The target was apolipoprotein M from Pseudocrenilabrinae: MFAILLTVLCLVSVSRSAPMACEKLVKPLEQFDFQNGTGRWSLVALSLKDRAIENALRSVLDYYSVAVDIQNSSYIRAERVADRCQYHHHDFTLEGHVLTPKMKNVNLTGTLFYTSCADCMVLTMHIKSPTYNTEHVYLLSRRRQLEQKEMEEFSDQVLCLSMPPPVVLDPKTEFCPVETANQQTDQRTIEVP

The starting nanobody, numbered sequentially along its chain, was: QVQLVESGGGLVQAGGSLRLSCVVSGSVFGLLFIGWYRQAPGKQRELVAAIITGGRLKYVDSVKGRFTISKDNAKKTVYLQMNSLKPEDTADYFCNLFIRGYFPKLVWGQGTQVTVSS

This is the structural model for those sequences.
């Protein structure tokens, strides 16, 4: 009985710390102030479940950057690989902490989460199509590089969400220029450089 | 639907050469790179060489100076010229697209076997 109680107390102490810390870290954000949300955000880090995709992404980090330009109920994801940019446009709705981008043939459901970083956003995205069903977690910020404490919080957060350790983008890579609102890129055929 | 078809594998003596081809059919949105991976039995699939969108080339250290990746846009074909082949290069070789469209994903071919005998 005493040895069982000590074992339970040790496990409960560790479990109580982890569940309580996780409960805070996985608390959905109640309201996002979109007046402060407009403009350019940097993708600082992400977590994704597919190890092959993670490894492919790690192989291009020194050539890769992502900026997200938010405007009212739309955003433009500006992806740079080496000296080339591609711009992806999405309208979205936001209801509380639920962000729903508009996309053909793919169901996207985003959830905004707590962060102690005032100029950050933490967003999960559940991606479901007939051939693809996965989840990503994104860390966006006005800054390209965050303090160690802020990155540790995000790492703990993705662990609480049962996601792999983050991939951290290189803050030294150039961003794509901001795209004008009237310029859109049609889908490309095979681009073989 | 995007399809990748590899060819050019086979048996070759150490020190020899092979040229792999990958023909891409269908439409691709948001290509980040196209390249070659390999997988030896019991090992993880590893990147060998890639052409990154914008033209930059990447090679794993073990093939630098021996392998050359190239492309022919008119034929929608990517090549891997493999020179000075070693037994350690024995593997299934897979053509691959890394697509950055709305979300990242990988598209694979069925592979072509390369066997390098001593």
């Amino acid at each position: 009985m005493f040895a069982i109680l000590l074992t339970v107390l040790c496990l409960v102490s560790v479990s109580r710390s982890a569940p309580m810390a996780c409960e805070k870290l996985v608390k959905p954000l109640e309201q996002f102030d979109f007046q402060n949300g407009t403009g350019r955000w940097s993708l600082v880090a992400l977590s994704l479940k597919d190890r092959a995709i993670e490894n492919a992404l790690r192989s291009v980090l020194d050539y890769y950057s992502v900026a997200v330009d938010i405007q009212n109920s739309s955003y433009i994801r500006a992806e740079r690989v080496a000296d080339r940019c591609q711009y992806h446009h999405h309208d979205f709705t936001l209801e509380g902490h639920v962000l729903t981008p508009k996309m053909k043939n793919v169901n996207l459901t985003g959830t905004l989460f707590y962060t102690s970083c005032a100029d950050c956003m933490v967003l999960t995205m559940h991606i479901k199509s007939p051939t693809y069903n996965t989840e990503h977690v994104y860390l966006l910020s006005r800054r390209r590089q965050l303090e160690q404490k802020e990155m540790e919080e995000f790492s703990d957060q993705v662990l609480c969400l049962s996601m792999p350790p983050p991939v951290v983008l290189d803050p030294k890579t150039e961003f794509c220029p901001v795209e004008t609102a009237n310029q859109q890129t049609d889908q490309r055929t095979i681009e073989v450089p | 639907q995007v399809q990748l078809v590899e060819s050019g594998g086979g048996l070759v003596q150490a020190g020899g050469s092979l040229r792999l081809s990958c023909v891409v059919s269908g439409s691709v949105f948001g290509l980040l790179f196209i390249g070659w991976y390999r997988q030896a039995p019991g090992k993880q699939r590893e990147l060998v060489a890639a052409i990154i969108t914008g033209g930059r080339l990447k090679y794993v250290d073990s093939v630098k100076g021996r392998f050359t990746i190239s492309k022919d846009n008119a034929k929608k074909t990517v090549y891997l010229q493999m020179n000075s082949l070693k037994p350690e290069d024995t593997a299934d070789y897979f053509c691959n697209l890394f697509i950055r469209g709305y979300f990242p994903k990988l598209v694979w071919g069925q592979g072509t076997q390369v066997t390098v005998s001593s």

All structures and changes in binding described here were predicted by a computational model, not measured.

## Mutant 1: S27T and Y102S

Together, S27T in CDR1 and Y102S in CDR3 were predicted to be neutral. Binder Y102 had hydrogen-bonded to target H90 and packed against H90, M103 and L108, whereas serine kept only M103. Binder position 27 lost a marginal contact with target T189. The tyrosine's extra contacts therefore seemed dispensable, at least in this pairing. The starting design remained the reference, the best design so far and the basis for the next mutant.

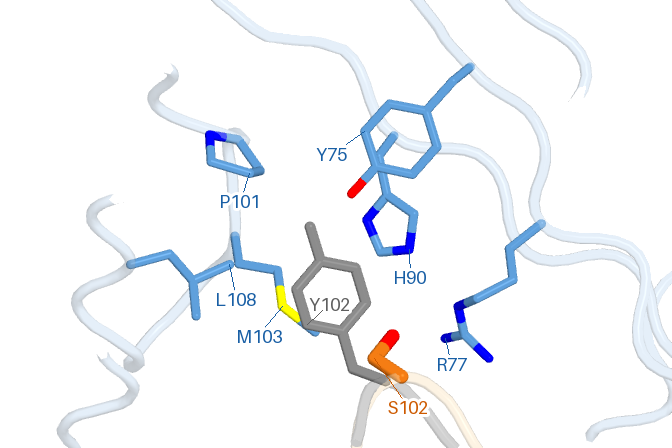
Y102S near target H90, M103 and L108, with the old side chain gray, the new one orange and target residues blue. In every panel, a dashed line is a polar contact in that particular model; the text goes by what most predictions agree on, which may be fewer bonds.

## Mutant 2: F98N

The predicted effect of F98N in CDR3 was strongly negative. The phenylalanine had rested on I53, A56 and L57, a nonpolar face of a target helix, and with asparagine the nanobody could not be placed reliably. A small polar amide was probably poor cover for that surface.

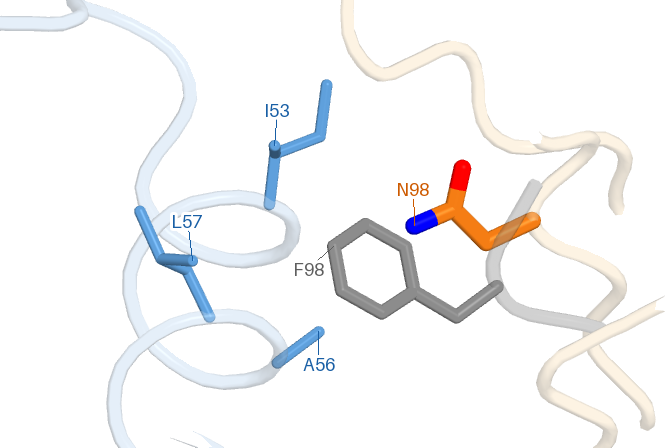
F98N beside target I53, A56 and L57.

## Mutant 3: L31V

L31V in CDR1 was predicted to be deleterious. The leucine had only grazed target E191, yet the shorter, beta-branched valine left the binding arrangement uncertain. So faint a contact did not explain the loss.

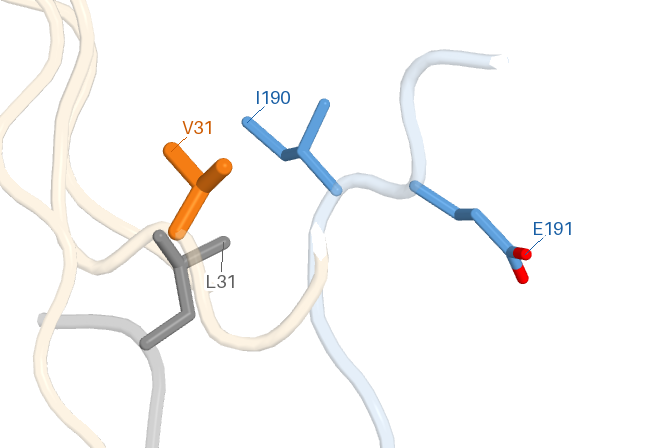
L31V with target I190 and E191.

## Mutant 4: S27N

The CDR1 replacement S27N had essentially no predicted effect and was not kept. Serine had brushed target T189, and asparagine found no stable partner, much like threonine earlier. This position appeared to contribute little to the interface.

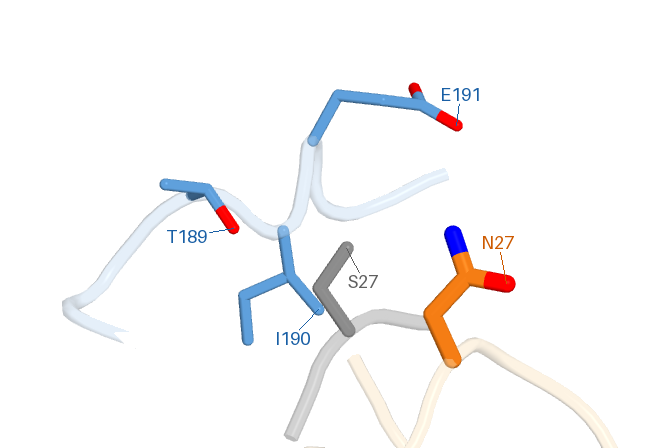
S27N near target T189, I190 and E191.

## Mutant 5: L32V and L106Y

Combining L32V in CDR1 with L106Y in CDR3 was predicted to be highly deleterious. Binder L32 had packed against target Y64 and V81, and binder L106 against target A52 and I53. The mutant gave no dependable model of the complex. Valine may have been too short, or tyrosine too bulky beside the helix, but the two effects could not be separated.

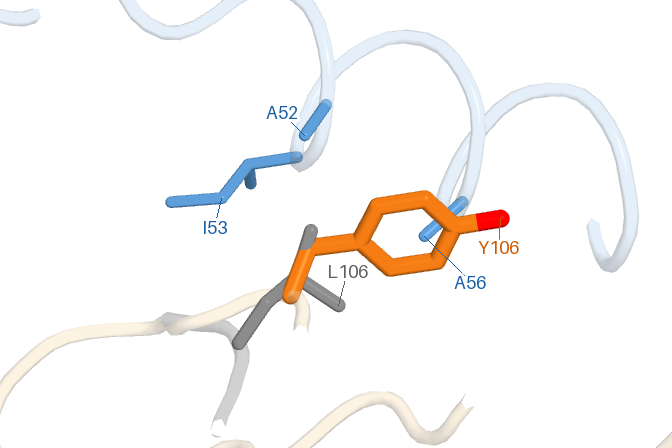
L106Y beside target A52, I53 and A56.

## Mutant 6: G30A and F98N

G30A in CDR1, paired with F98N in CDR3, had a strongly negative predicted effect. Binder G30 had scarcely reached target Q86, while binder F98 had covered target I53, A56 and L57. Again the nanobody's placement became unreliable. F98N alone had been enough for a loss of this kind, so G30A offered no evident rescue and its own effect remained unknown.

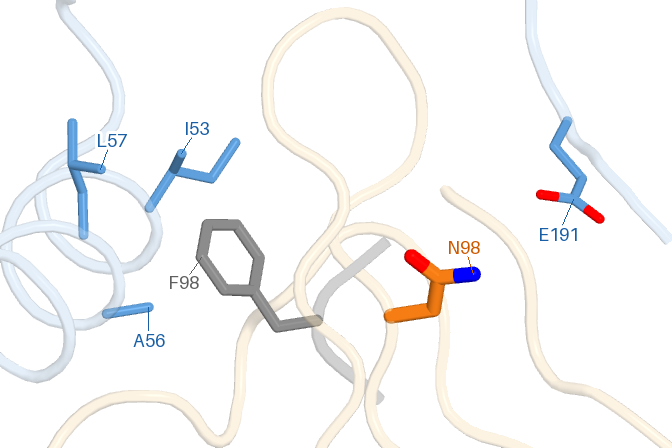
F98N with target I53, A56, L57 and E191.

## Mutant 7: P104L

P104L in CDR3 was predicted to be highly beneficial, and this mutant became the reference. Proline had packed against target I53 and H136 and made a backbone hydrogen bond to target Y132. Leucine retained only I53, while binder R100 gained packing against target R77.

The contacts alone did not account for so large a gain. Proline restricts the backbone, so one possibility is that removing it let the loop settle more comfortably while leucine kept the site hydrophobic.

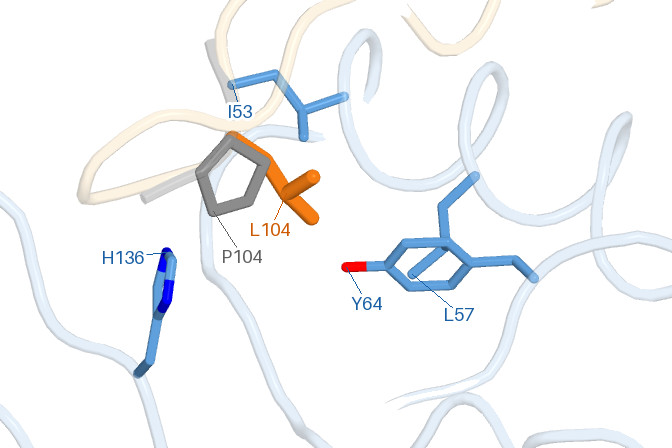
P104L among target I53, L57, Y64 and H136.

## Mutant 8: L31S

For L31S in CDR1, the predicted effect was strongly negative. Leucine had lightly touched target E191 and P193, and serine made only a glancing contact with target I190. These contacts again explained little. Since both valine and serine fared badly, leucine may have helped support the shape of CDR1.

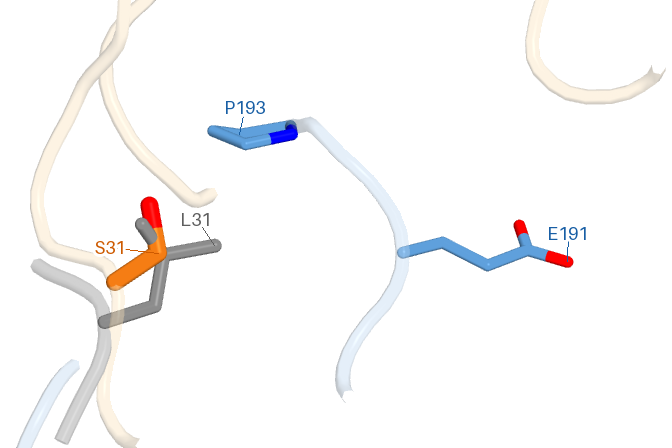
L31S near target E191 and P193.

## Mutant 9: V28T and F33P

The CDR1 pair V28T and F33P was predicted to be severely deleterious. In the reference, binder V28 lay against target V192, and binder F33 against target A56 and V60. No trustworthy bound arrangement emerged for the mutant. Proline removed an aromatic ring and may have distorted the backbone, while threonine added polarity at a nonpolar contact. Either could have contributed.

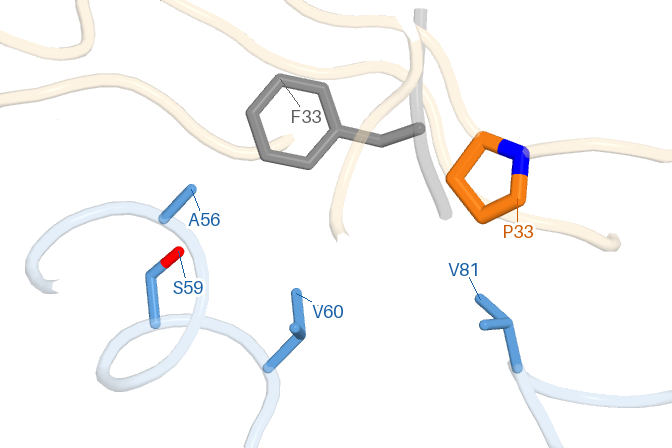
F33P with target A56, S59, V60 and V81.

## Mutant 10: L32I

L32I in CDR1 had a positive predicted effect and joined P104L in the reference. Leucine had contacted target Y64 and V81, but isoleucine kept only V81. Elsewhere, binder K58 gained packing against target S59, and binder V28 and I34 lost their contacts with target V192 and P193, respectively. Moving the side chain's branch closer to the backbone may have improved the fit without sacrificing hydrophobic bulk, though the contacts gave no clear explanation.

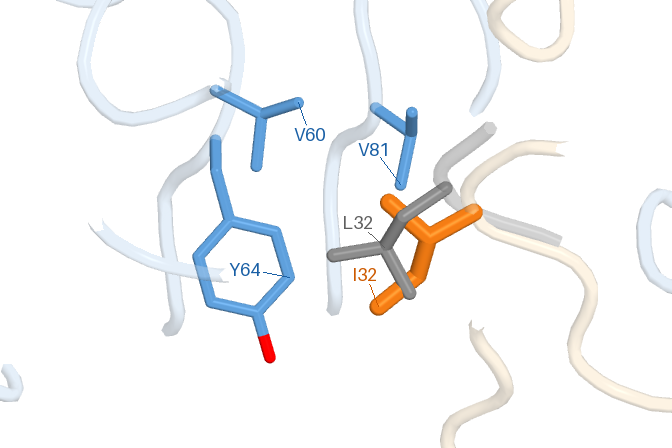
L32I beside target V60, Y64 and V81.

## Mutant 11: R56F and L104I

R56F in CDR2 and L104I in CDR3 were jointly predicted to be deleterious. Phenylalanine kept arginine's packing against target Y63 and added target A82, and isoleucine touched target I53 just as leucine had. Binder R100, however, lost a hydrogen bond to target Y64. That indirect change may have mattered, but neither replacement could be singled out.

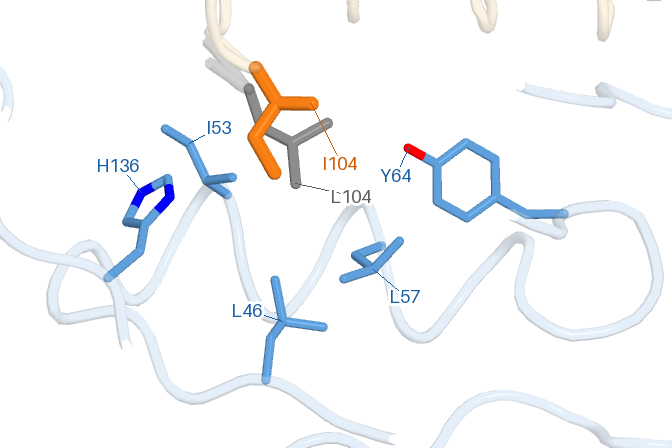
L104I among target L46, I53, L57, Y64 and H136.

## Mutant 12: R100N and G101D

The neighboring CDR3 replacements R100N and G101D were predicted to be beneficial, and both entered the reference. Binder R100 had formed a salt bridge with target E79 and a hydrogen bond to target Y64, but it also sat close to the positive charge of target R77. Asparagine hydrogen-bonded to all three and still packed against R77 and E79. Aspartate kept glycine's backbone hydrogen bond to R77.

Relieving charge repulsion plausibly outweighed losing the salt bridge, and the acidic aspartate may have helped, although neither replacement was tested alone. Other contacts shifted too. Binder L31 gained a backbone hydrogen bond to target Q86, and binder I32 and F103 reached target Y64 and H136, respectively. Binder F98 lost target I53, and binder Y102 lost target V106.

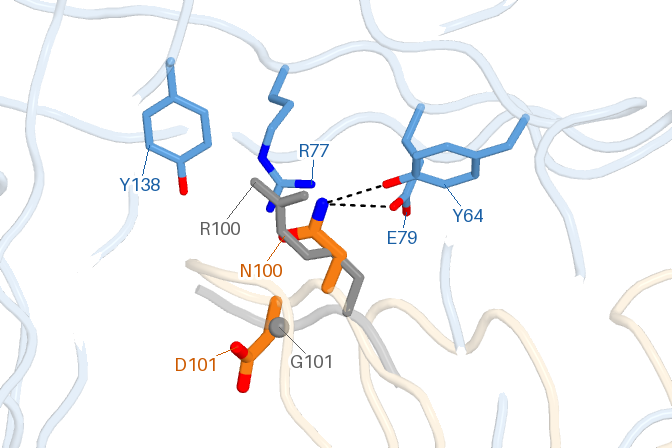
R100N and G101D with target Y64, R77, E79 and Y138.

## Mutant 13: F98W

With F98W in CDR3, the predicted effect was strongly negative. Tryptophan preserved the contacts with target A56 and L57 and extended to V60. Meanwhile, binder I32 and F33 both lost target V60, and I32 traded target Y64 for E79. The larger ring seemed to win its extra contact by crowding CDR1 away from the helix.

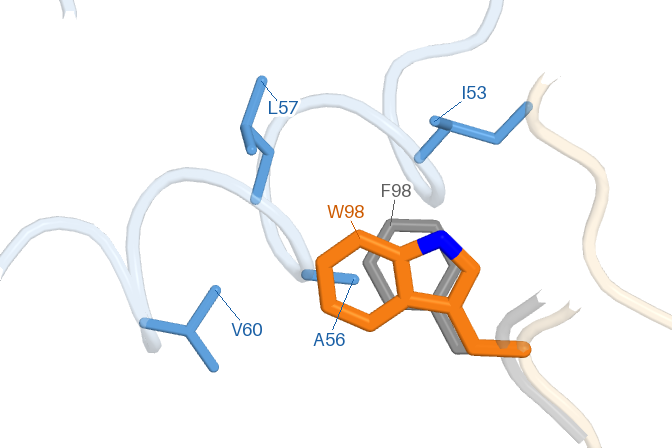
F98W beside target I53, A56, L57 and V60.

## Mutant 14: K58Q

K58Q in CDR2 was predicted to be neutral, so the reference kept lysine. Both side chains hydrogen-bonded to the backbone of target S59. Glutamine gave up packing against that residue and added a hydrogen bond to target Y63. A hydrogen-bond donor appeared to serve here with or without a positive charge.

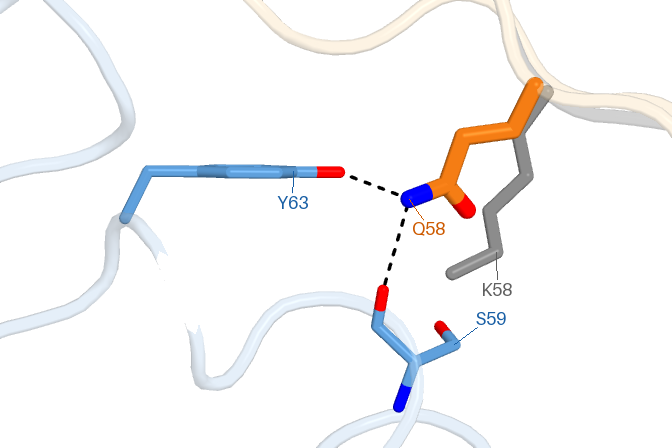
K58Q with target S59 and Y63.

## Mutant 15: N100Y

The predicted effect of N100Y in CDR3 was negligible, and asparagine stayed. Tyrosine exchanged the hydrogen bonds to target Y64, R77 and E79 for packing against target R77, H88 and H90, plus a hydrogen bond to H90. Binder D101 lost its backbone bond to target R77, and binder I32 shifted from target Y64 to E79. The new contacts apparently offset the lost ones, and both uncharged residues avoided arginine's likely repulsion.

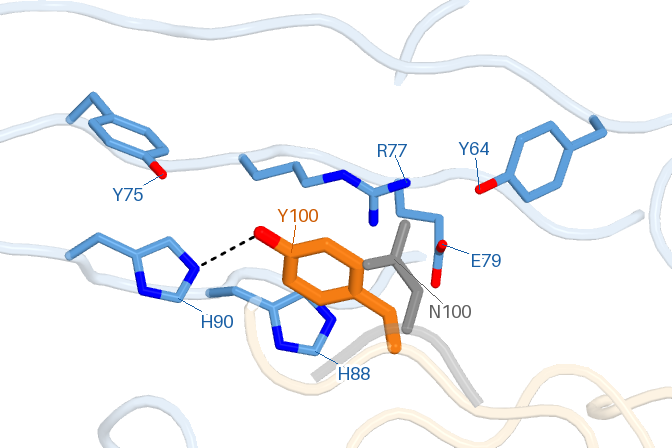
N100Y among target Y64, R77, E79, H88 and H90.

## Mutant 16: I32V and F33L

Making I32V and F33L together in CDR1 was predicted to be deleterious. Valine retained isoleucine's contacts with target V60, Y64 and V81. Leucine only skimmed target S59 and V60, where phenylalanine had packed against A56 and V60. Binder K58 also lost its packing against target S59, and binder D101 its backbone bond to target R77. The pattern pointed toward F33L, without proving I32V harmless.

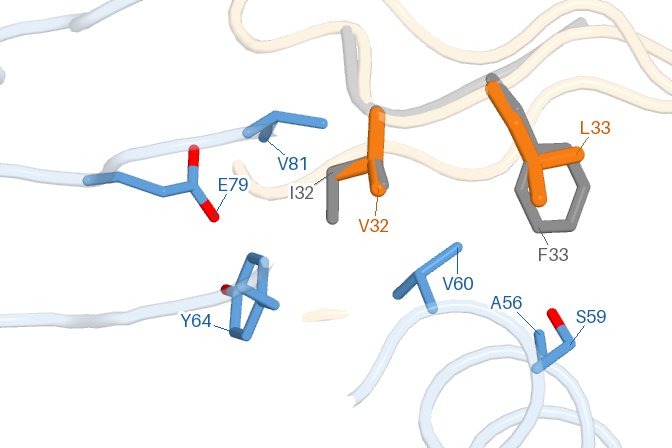
I32V and F33L near target A56, S59, V60, Y64 and V81.

## Mutant 17: F98L

F98L in CDR3 had a negative predicted effect. Leucine held on to target A56 but no longer reached L57, and binder I32 lost target V60. Alongside the asparagine and tryptophan results, this suggested that the site needed phenylalanine's size and shape as well as its hydrophobicity.

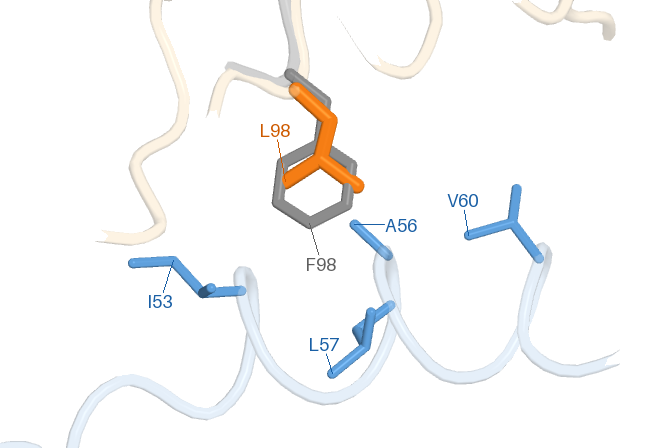
F98L beside target I53, A56, L57 and V60.

## What the target favored

The best design was mutant 12, which carried L32I, R100N, G101D and P104L. It was predicted to bind far better than the starting nanobody, and its interface was modelled with confidence.

Its sequence was: QVQLVESGGGLVQAGGSLRLSCVVSGSVFGLIFIGWYRQAPGKQRELVAAIITGGRLKYVDSVKGRFTISKDNAKKTVYLQMNSLKPEDTADYFCNLFINDYFLKLVWGQGTQVTVSS

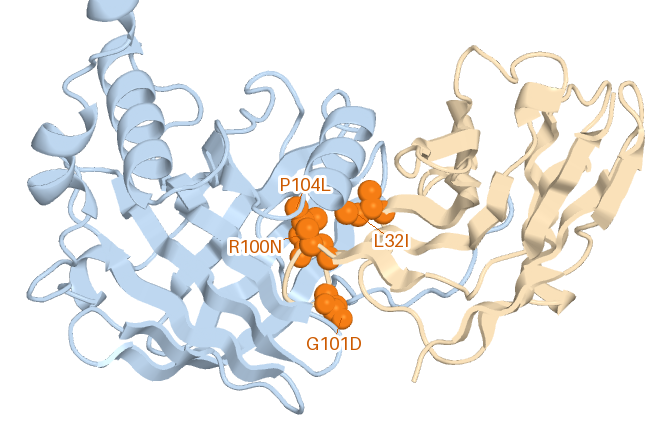
The final complex, with the target pale blue, the binder pale orange and the side chains that differ from the start as orange spheres.

The predictions favored closely fitted hydrophobic cover for the target's helical surface from A52 to V60. Binder F98 lay against target A56 and L57, F33 against A56 and V60, and L106 against A52 and I53. Binder I32, preferred over leucine, bridged target V60, Y64 and V81. The largest predicted gain came from leucine in place of proline at binder position 104, which in the final complex contacted target L48, while neighboring F103 covered target I127, Y132 and H136.

Near target R77 and E79, the predictions favored an uncharged hydrogen-bonding residue at binder position 100, either asparagine or tyrosine, tested with aspartate at 101. Binder position 58 accepted lysine or glutamine, and positions 27 and 102 also appeared tolerant.

The predictions argued against making binder F98 polar, smaller or larger, and against shortening binder L31 despite its sparse contacts. Less certainly, because the evidence came from paired replacements, they also disfavored removing the ring at binder position 33 and placing a positive charge beside target R77.